Fitting a nanobody to the helical face of an HPr domain

This site on an HPr domain-containing protein from Bacillota mixes greasy and polar chemistry on one largely helical surface. Leucine, isoleucine and methionine side chains lie beside histidine, aspartate and asparagine, so a binder must cover the hydrophobic parts without stranding polar groups away from water or a partner. The structures and outcomes described here are all computed predictions, with no measured affinities behind them.

Target sequence: MCSIMIQLHSIKELHSFIDIINEYPGSYEIAKGSYAVNAKSLMTLLSLDLSKPFKLIISSENADEVLNKIQPFILHE

Starting nanobody (VHH): QLQLVESGGGLVQAGGSMRLSCAASRNVANLGLGWHRQAPGKQRELVAKILGIYPLYADSVKGRFTISRDNTKNTVYLQMNSLKVEDTAVYYCAARDYERNASYWGQGTQVTVSS

Co-folded model of the target and the binder:
Amino acid sequence: MCSIMIQLHSIKELHSFIDIINEYPGSYEIAKGSYAVNAKSLMTLLSLDLSKPFKLIISSENADEVLNKIQPFILHE
Amino acid sequence: QLQLVESGGGLVQAGGSMRLSCAASRNVANLGLGWHRQAPGKQRELVAKILGIYPLYADSVKGRFTISRDNTKNTVYLQMNSLKVEDTAVYYCAARDYERNASYWGQGTQVTVSS
Repeated sequence: MCSIMIQLHSIKELHSFIDIINEYPGSYEIAKGSYAVNAKSLMTLLSLDLSKPFKLIISSENADEVLNKIQPFILHE
Repeated sequence: QLQLVESGGGLVQAGGSMRLSCAASRNVANLGLGWHRQAPGKQRELVAKILGIYPLYADSVKGRFTISRDNTKNTVYLQMNSLKVEDTAVYYCAARDYERNASYWGQGTQVTVSS
């Protein structure tokens, strides 16, 4: 299980992000204040304020591969 | 189970316009919707897709095609303007259920652009 901050800067990045996490099994959640919601839920993703970064929680045997593919979206500062 | 039925295809002159429609058999609000096309002897390629209100287009159609959806009618549309001969293909409606990891496809509708 790991958590990482994600920032999506465009509609193209939104489409790419959901396509990537959909390729892998496991649990993918977005931390929203004191609770977490399913990151594979399209309604959940579309309810986010995408101008702001969000915290992604990954519980998957494929976490390393997912992290490699989502590197362009990872907020480093 | 989800059924998708395309309509609106046909023959059109280059520079012309055409609108495709795709009717779904049930509610699509939670689904990604899109259009793909396949020209003879070519691989099927993405034309446009829409997540909620956020469209994404292939570079070859940007500025000419517009995808939209009407969830109250369970319908997705593709407005095609400034058509070119290279747009000639069978156009397929697609729906994606990300939570169930399932994809659904229509039967396709032919679009033929003549010079």

Numbering runs sequentially along each chain, not by an antibody scheme. Target residues are always marked as such, and all others belong to the nanobody. Each candidate is built on and compared with the current lead, initially the starting design.

The first candidate carries I50Y in CDR2, and predicted affinity falls. I50 only grazes target H15, and the tyrosine version cannot be placed reliably on the target. So slight a contact does little to explain the loss, though the larger ring may disturb the loop.

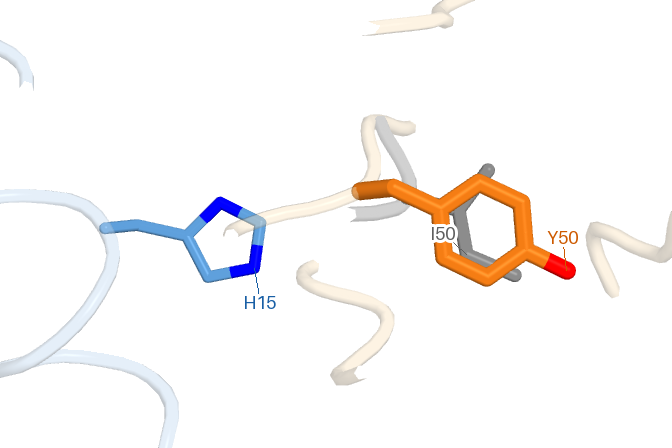
I50Y near target H15, laid onto the earlier design's pose, with the old side chain gray, the new one orange and target residues blue. Dashes in these pictures mark polar contacts in a single prediction; the discussion ignores those that don't recur across predictions.

Pairing K49E with Y98S has a negative predicted effect. K49 in CDR2 rests against target H15 and forms a salt bridge with target D19, while Y98 in CDR3 covers target I18 and N22. No dependable binding geometry emerges. Glutamate would face a like charge and serine would cover less surface, so either swap could be responsible.

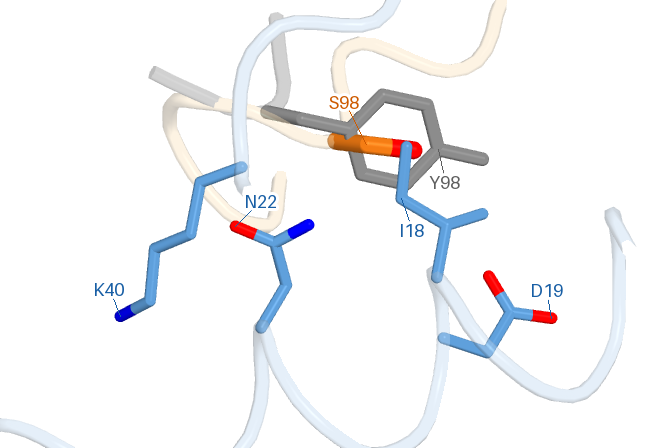
Y98S with target I18, D19, N22 and K40.

With L51I and Y98H, predicted affinity drops. L51 in CDR2 lies against target H15 and L42, and Y98 against target I18 and N22, but their replacements have no trustworthy placement. Isoleucine branches closer to the backbone and histidine is a smaller, more polar ring, and either could loosen the fit.

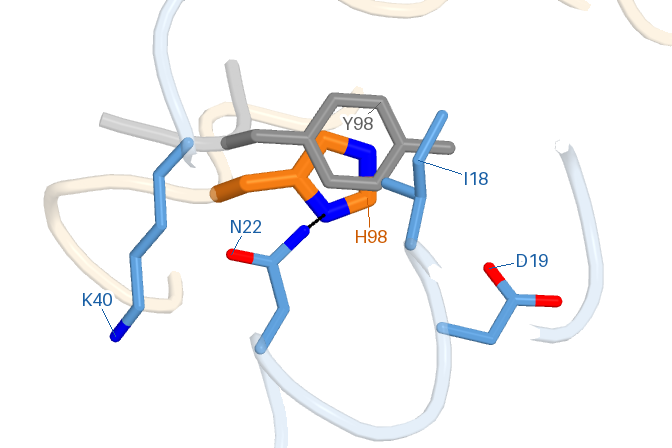
Y98H beside target I18, D19, N22 and K40.

The next candidate combines K49R and E99D, and predicted affinity rises sharply. Arginine keeps lysine's packing against target H15 and its salt bridge with target D19, and adds hydrogen bonds to that histidine and its backbone. In CDR3, E99 touches and hydrogen-bonds to target S41, which the shorter D99 hardly reaches.

Arginine's flat guanidinium group can donate hydrogen bonds in several directions while keeping a positive charge. That makes it a plausible source of the gain, although the swaps are not tested separately. Both carry forward into the new lead.

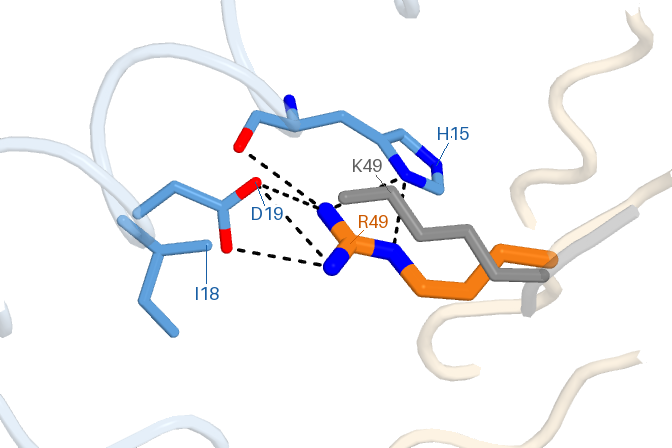
K49R with target H15, I18 and D19.

Y54M together with L56S has a strongly negative predicted effect. In the current lead, Y54 in CDR2 covers target I11, L14 and L46, and its backbone hydrogen-bonds to target H15. Nearby L56 lies along target K12 and H15. The variant's placement is uncertain, but trading a ring for a flexible chain and leucine for a small polar residue probably thins this hydrophobic cover.

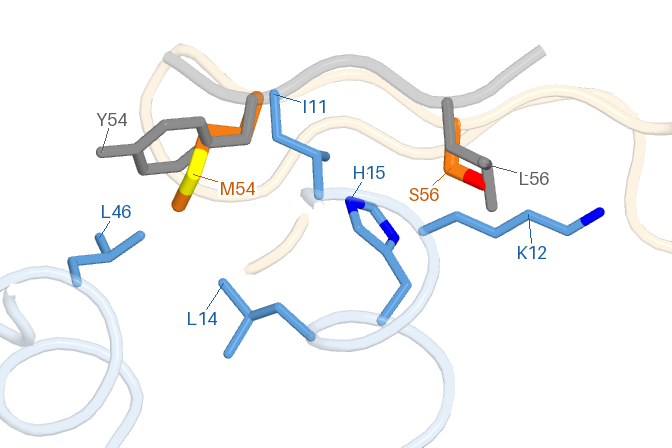
Y54M and L56S with target I11, K12, L14, H15 and L46.

Y54N and P55G send predicted affinity far down, leaving no reliable model of the complex. Asparagine is a small, polar stand-in for the ring over target I11, L14 and L46. P55 only brushes target I11 and H15, but proline restricts the backbone, so glycine may also slacken CDR2.

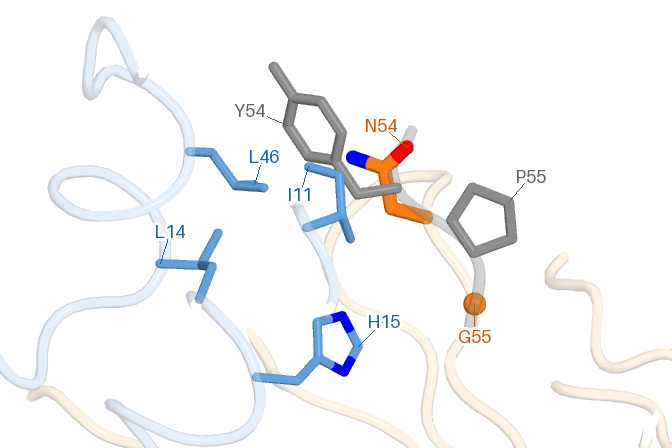
Y54N and P55G with target I11, L14, H15 and L46.

For L51Y with G52S, the predicted effect is large and negative. L51 fits against target H15 and L42, while G52 just reaches target L46. Both swaps add bulk, which suggests crowding, although the new complex is too uncertain to confirm it.

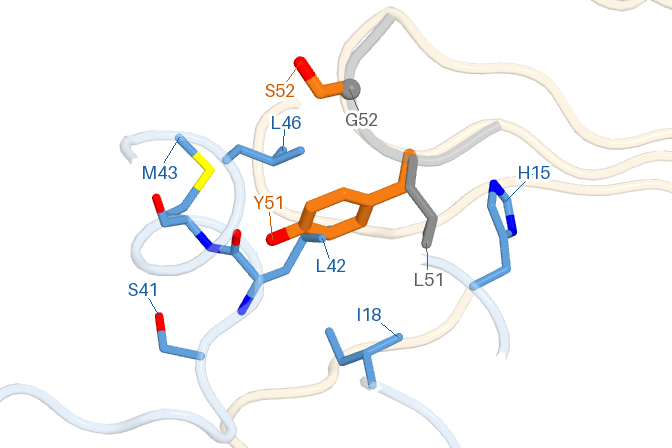
L51Y and G52S laid onto the earlier pose, with target H15, I18, S41, L42, M43 and L46.

L56Y alone makes predicted affinity fall steeply. Tyrosine lies against target K12 and H15 just as leucine does, so the contacts do not explain the loss. Touching the same neighbors is no guarantee of an equally good fit.

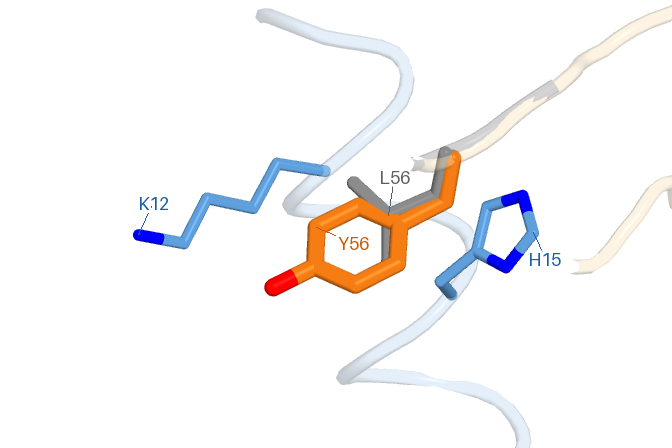
L56Y beside target K12 and H15.

Y54R brings a large fall in predicted affinity. Tyrosine sits on target I11, L14 and L46, whereas the arginine variant finds no convincing binding position. Those hydrocarbon side chains offer nothing to offset a buried charge, a likely reason for the mismatch.

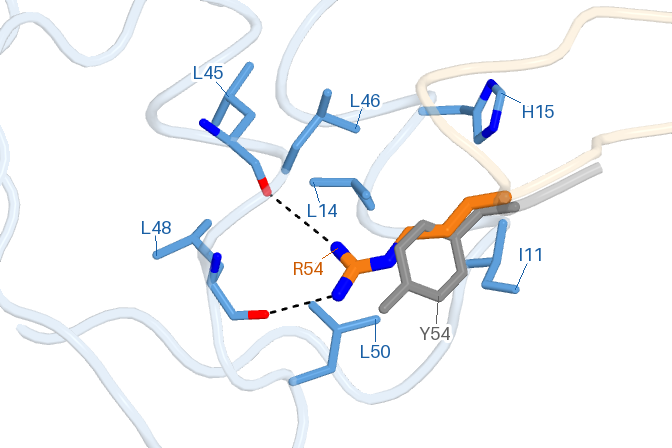
Y54R among target I11, L14, H15, L45, L46, L48 and L50.

The predicted effect of L56Q is strongly negative. Leucine contacts target K12 and H15, and where glutamine would settle is unclear. Even lysine and histidine offer surfaces for nonpolar packing, along the chain of one and the ring face of the other. Taken with L56Y, this suggests a preference for a compact aliphatic side chain.

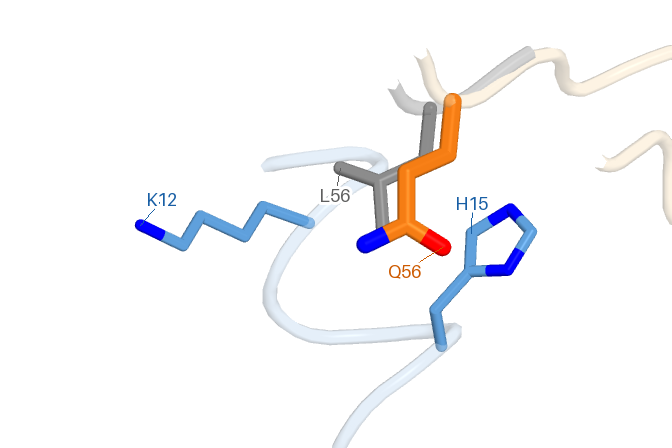
L56Q beside target K12 and H15.

With Y98N, predicted affinity drops sharply. In the current lead, Y98 spans target I18, N22 and L42 and hydrogen-bonds to target D19. Asparagine keeps only the contact with target N22. Elsewhere, L51 gains contact with target I18, but R49 loses its hydrogen bond to the backbone of target H15, and Y54 loses its packing against target L46. Shrinking one side chain appears to unsettle the wider interface.

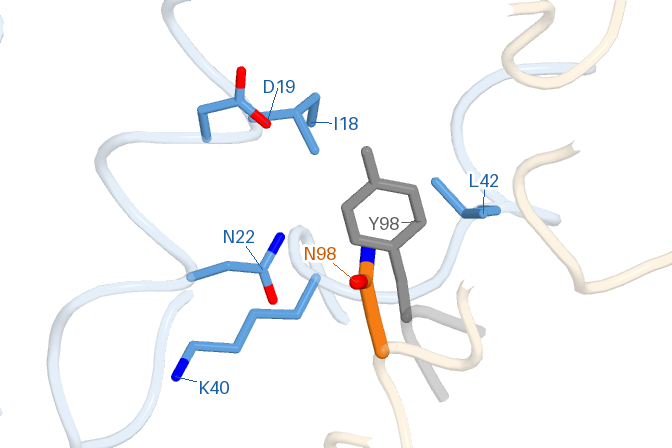
Y98N with target I18, D19, N22, K40 and L42.

Combining R49F and L51F greatly lowers predicted affinity, and the complex cannot be modelled with confidence. Phenylalanine cannot reproduce the hydrogen bonds from R49 to target H15 or its salt bridge with target D19. A rigid ring may also fit poorly where L51 meets target H15 and L42.

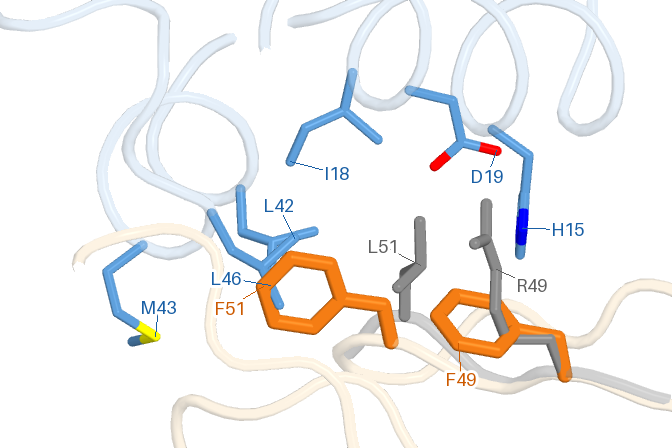
R49F and L51F laid onto the earlier pose, with target H15, I18, D19, L42, M43 and L46.

G32M plus Y98N has a large negative predicted effect. G32 in CDR1 scarcely meets target L42, and neither new residue can be located reliably. Y98N already does heavy damage alone, where it gives up contacts with target I18, D19 and L42, so this candidate says little about the methionine.

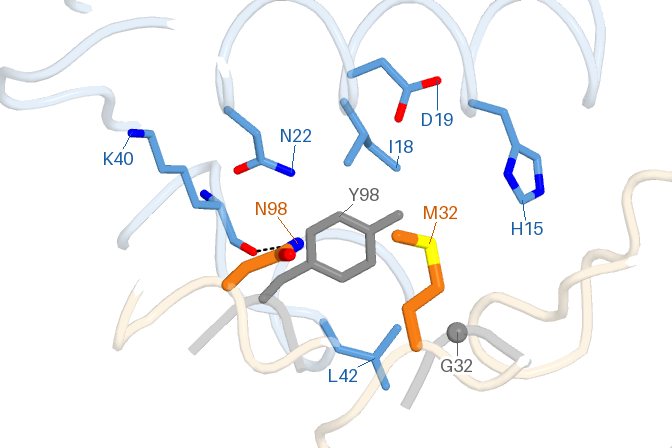
G32M and Y98N with target H15, I18, D19, N22, K40 and L42.

When P55V accompanies R96L, predicted affinity falls a long way. P55 skims target I11 and H15, R96 in CDR3 skims target N22, and the variant has no clear placement. These marginal contacts do not account for the result, and altered loop shape is only a possibility.

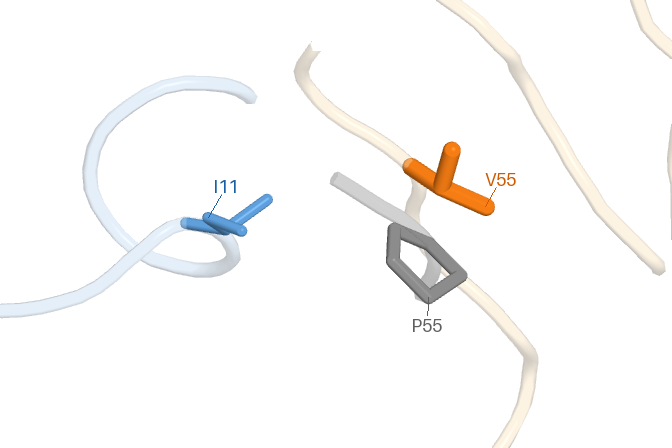
P55V near target I11.

R49T on its own cuts predicted affinity severely, and no credible complex emerges. Threonine is uncharged and probably too short to span target H15 and D19 as arginine does. This single swap shows that position 49 matters in the current lead, even with D99 retained.

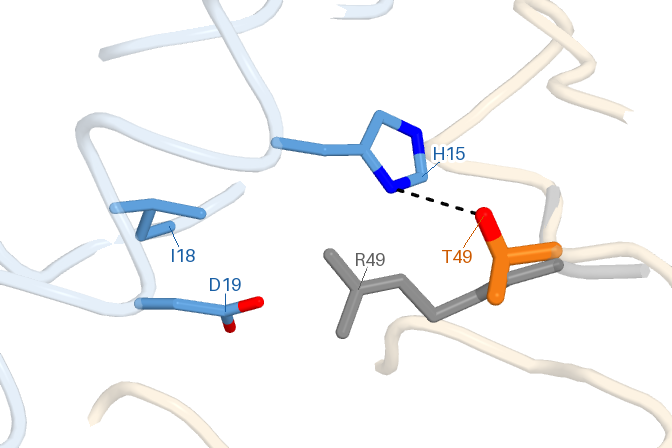
R49T with target H15, I18 and D19.

Y98M lowers predicted affinity by a wide margin. Methionine still lies against target I18 and N22, but gives up tyrosine's contact with target L42 and its hydrogen bond to target D19. L51 picks up a contact with target I18, apparently too little to compensate. Hydrophobic character alone seems no substitute for tyrosine's broad ring and hydroxyl.

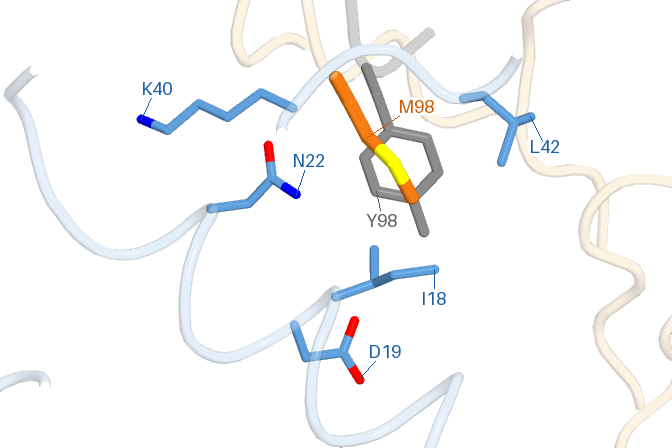
Y98M with target I18, D19, N22, K40 and L42.

Together, L51P and Y54F have a large negative predicted effect, and the nanobody's position becomes uncertain. Phenylalanine keeps a ring that could cover target I11, L14 and L46, whereas proline would shorten the reach toward target H15 and L42 and could bend CDR2. Proline is the likelier cause, but neither swap is tested alone.

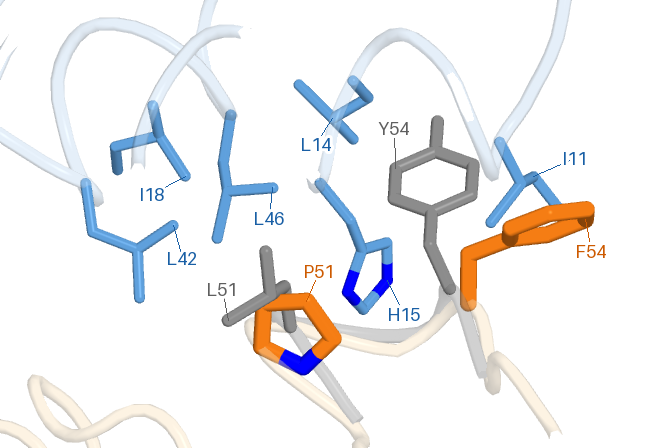
L51P and Y54F laid onto the earlier pose, with target I11, L14, H15, I18, L42 and L46.

For L31D with R49K, the predicted effect is strongly negative, and the binding geometry is unresolved. In the starting design, lysine pairs with target D19 but lacks arginine's hydrogen bonds to target H15. L31 in CDR1 lightly touches target L42, so aspartate may also put a charge in greasy surroundings. The two contributions cannot be separated.

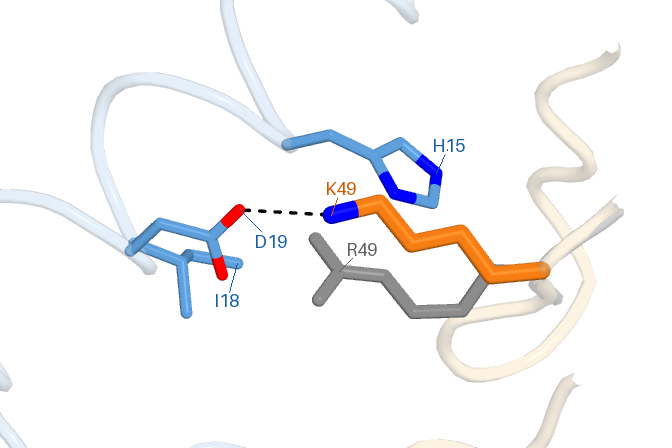
R49K with target H15, I18 and D19.

With N30R in CDR1, predicted affinity rises. Asparagine and arginine both rest against target M43, so the contacts do not explain the gain, though arginine's longer chain may cover the methionine more fully. The swap carries forward into the new lead.

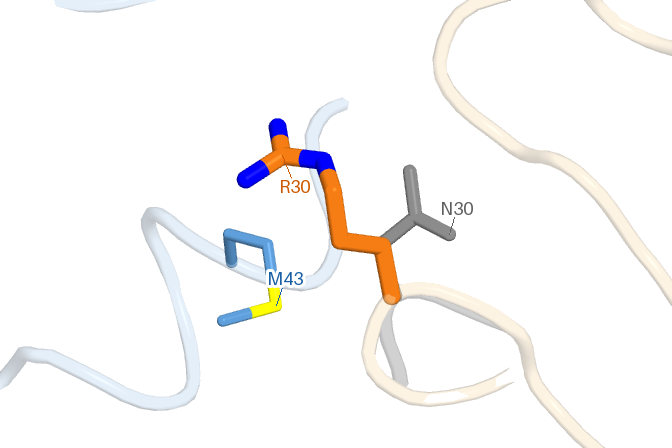
N30R beside target M43.

The best design overall carries N30R, K49R and E99D. Its predicted affinity is far above that of the starting nanobody, and its interface is modelled with confidence.

Final nanobody: QLQLVESGGGLVQAGGSMRLSCAASRNVARLGLGWHRQAPGKQRELVARILGIYPLYADSVKGRFTISRDNTKNTVYLQMNSLKVEDTAVYYCAARDYDRNASYWGQGTQVTVSS

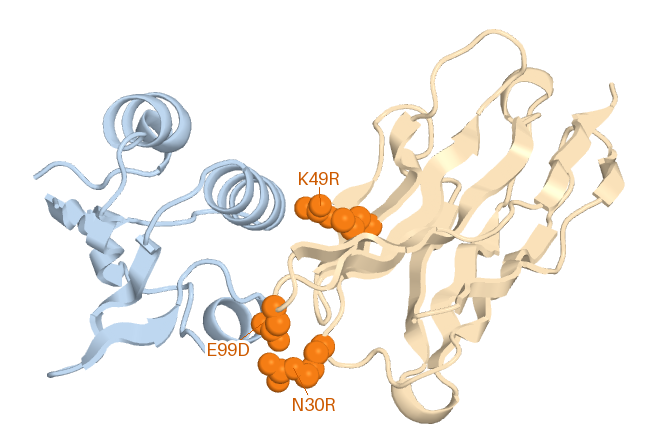
The whole final complex, with the target pale blue, the nanobody pale orange and the side chains changed by N30R, K49R and E99D as orange spheres.

The predictions favor a polar anchor surrounded by close hydrophobic packing. Arginine suits position 49, where it both hydrogen-bonds to target H15 and pairs with target D19. Tyrosine is favored at 54, over target I11, L14 and L46, and at 98, across target I18, N22 and L42. Leucines at 51 and 56 flank target H15, and arginine is preferred to asparagine at 30, against target M43.

Single swaps argue against a short, neutral side chain at 49, tyrosine at 50, a positive charge at 54, a bulkier ring or polar amide at 56, and loss of the ring at 98. Paired swaps suggest, less firmly, leaving L51, P55 and the glycines at 32 and 52 as they are.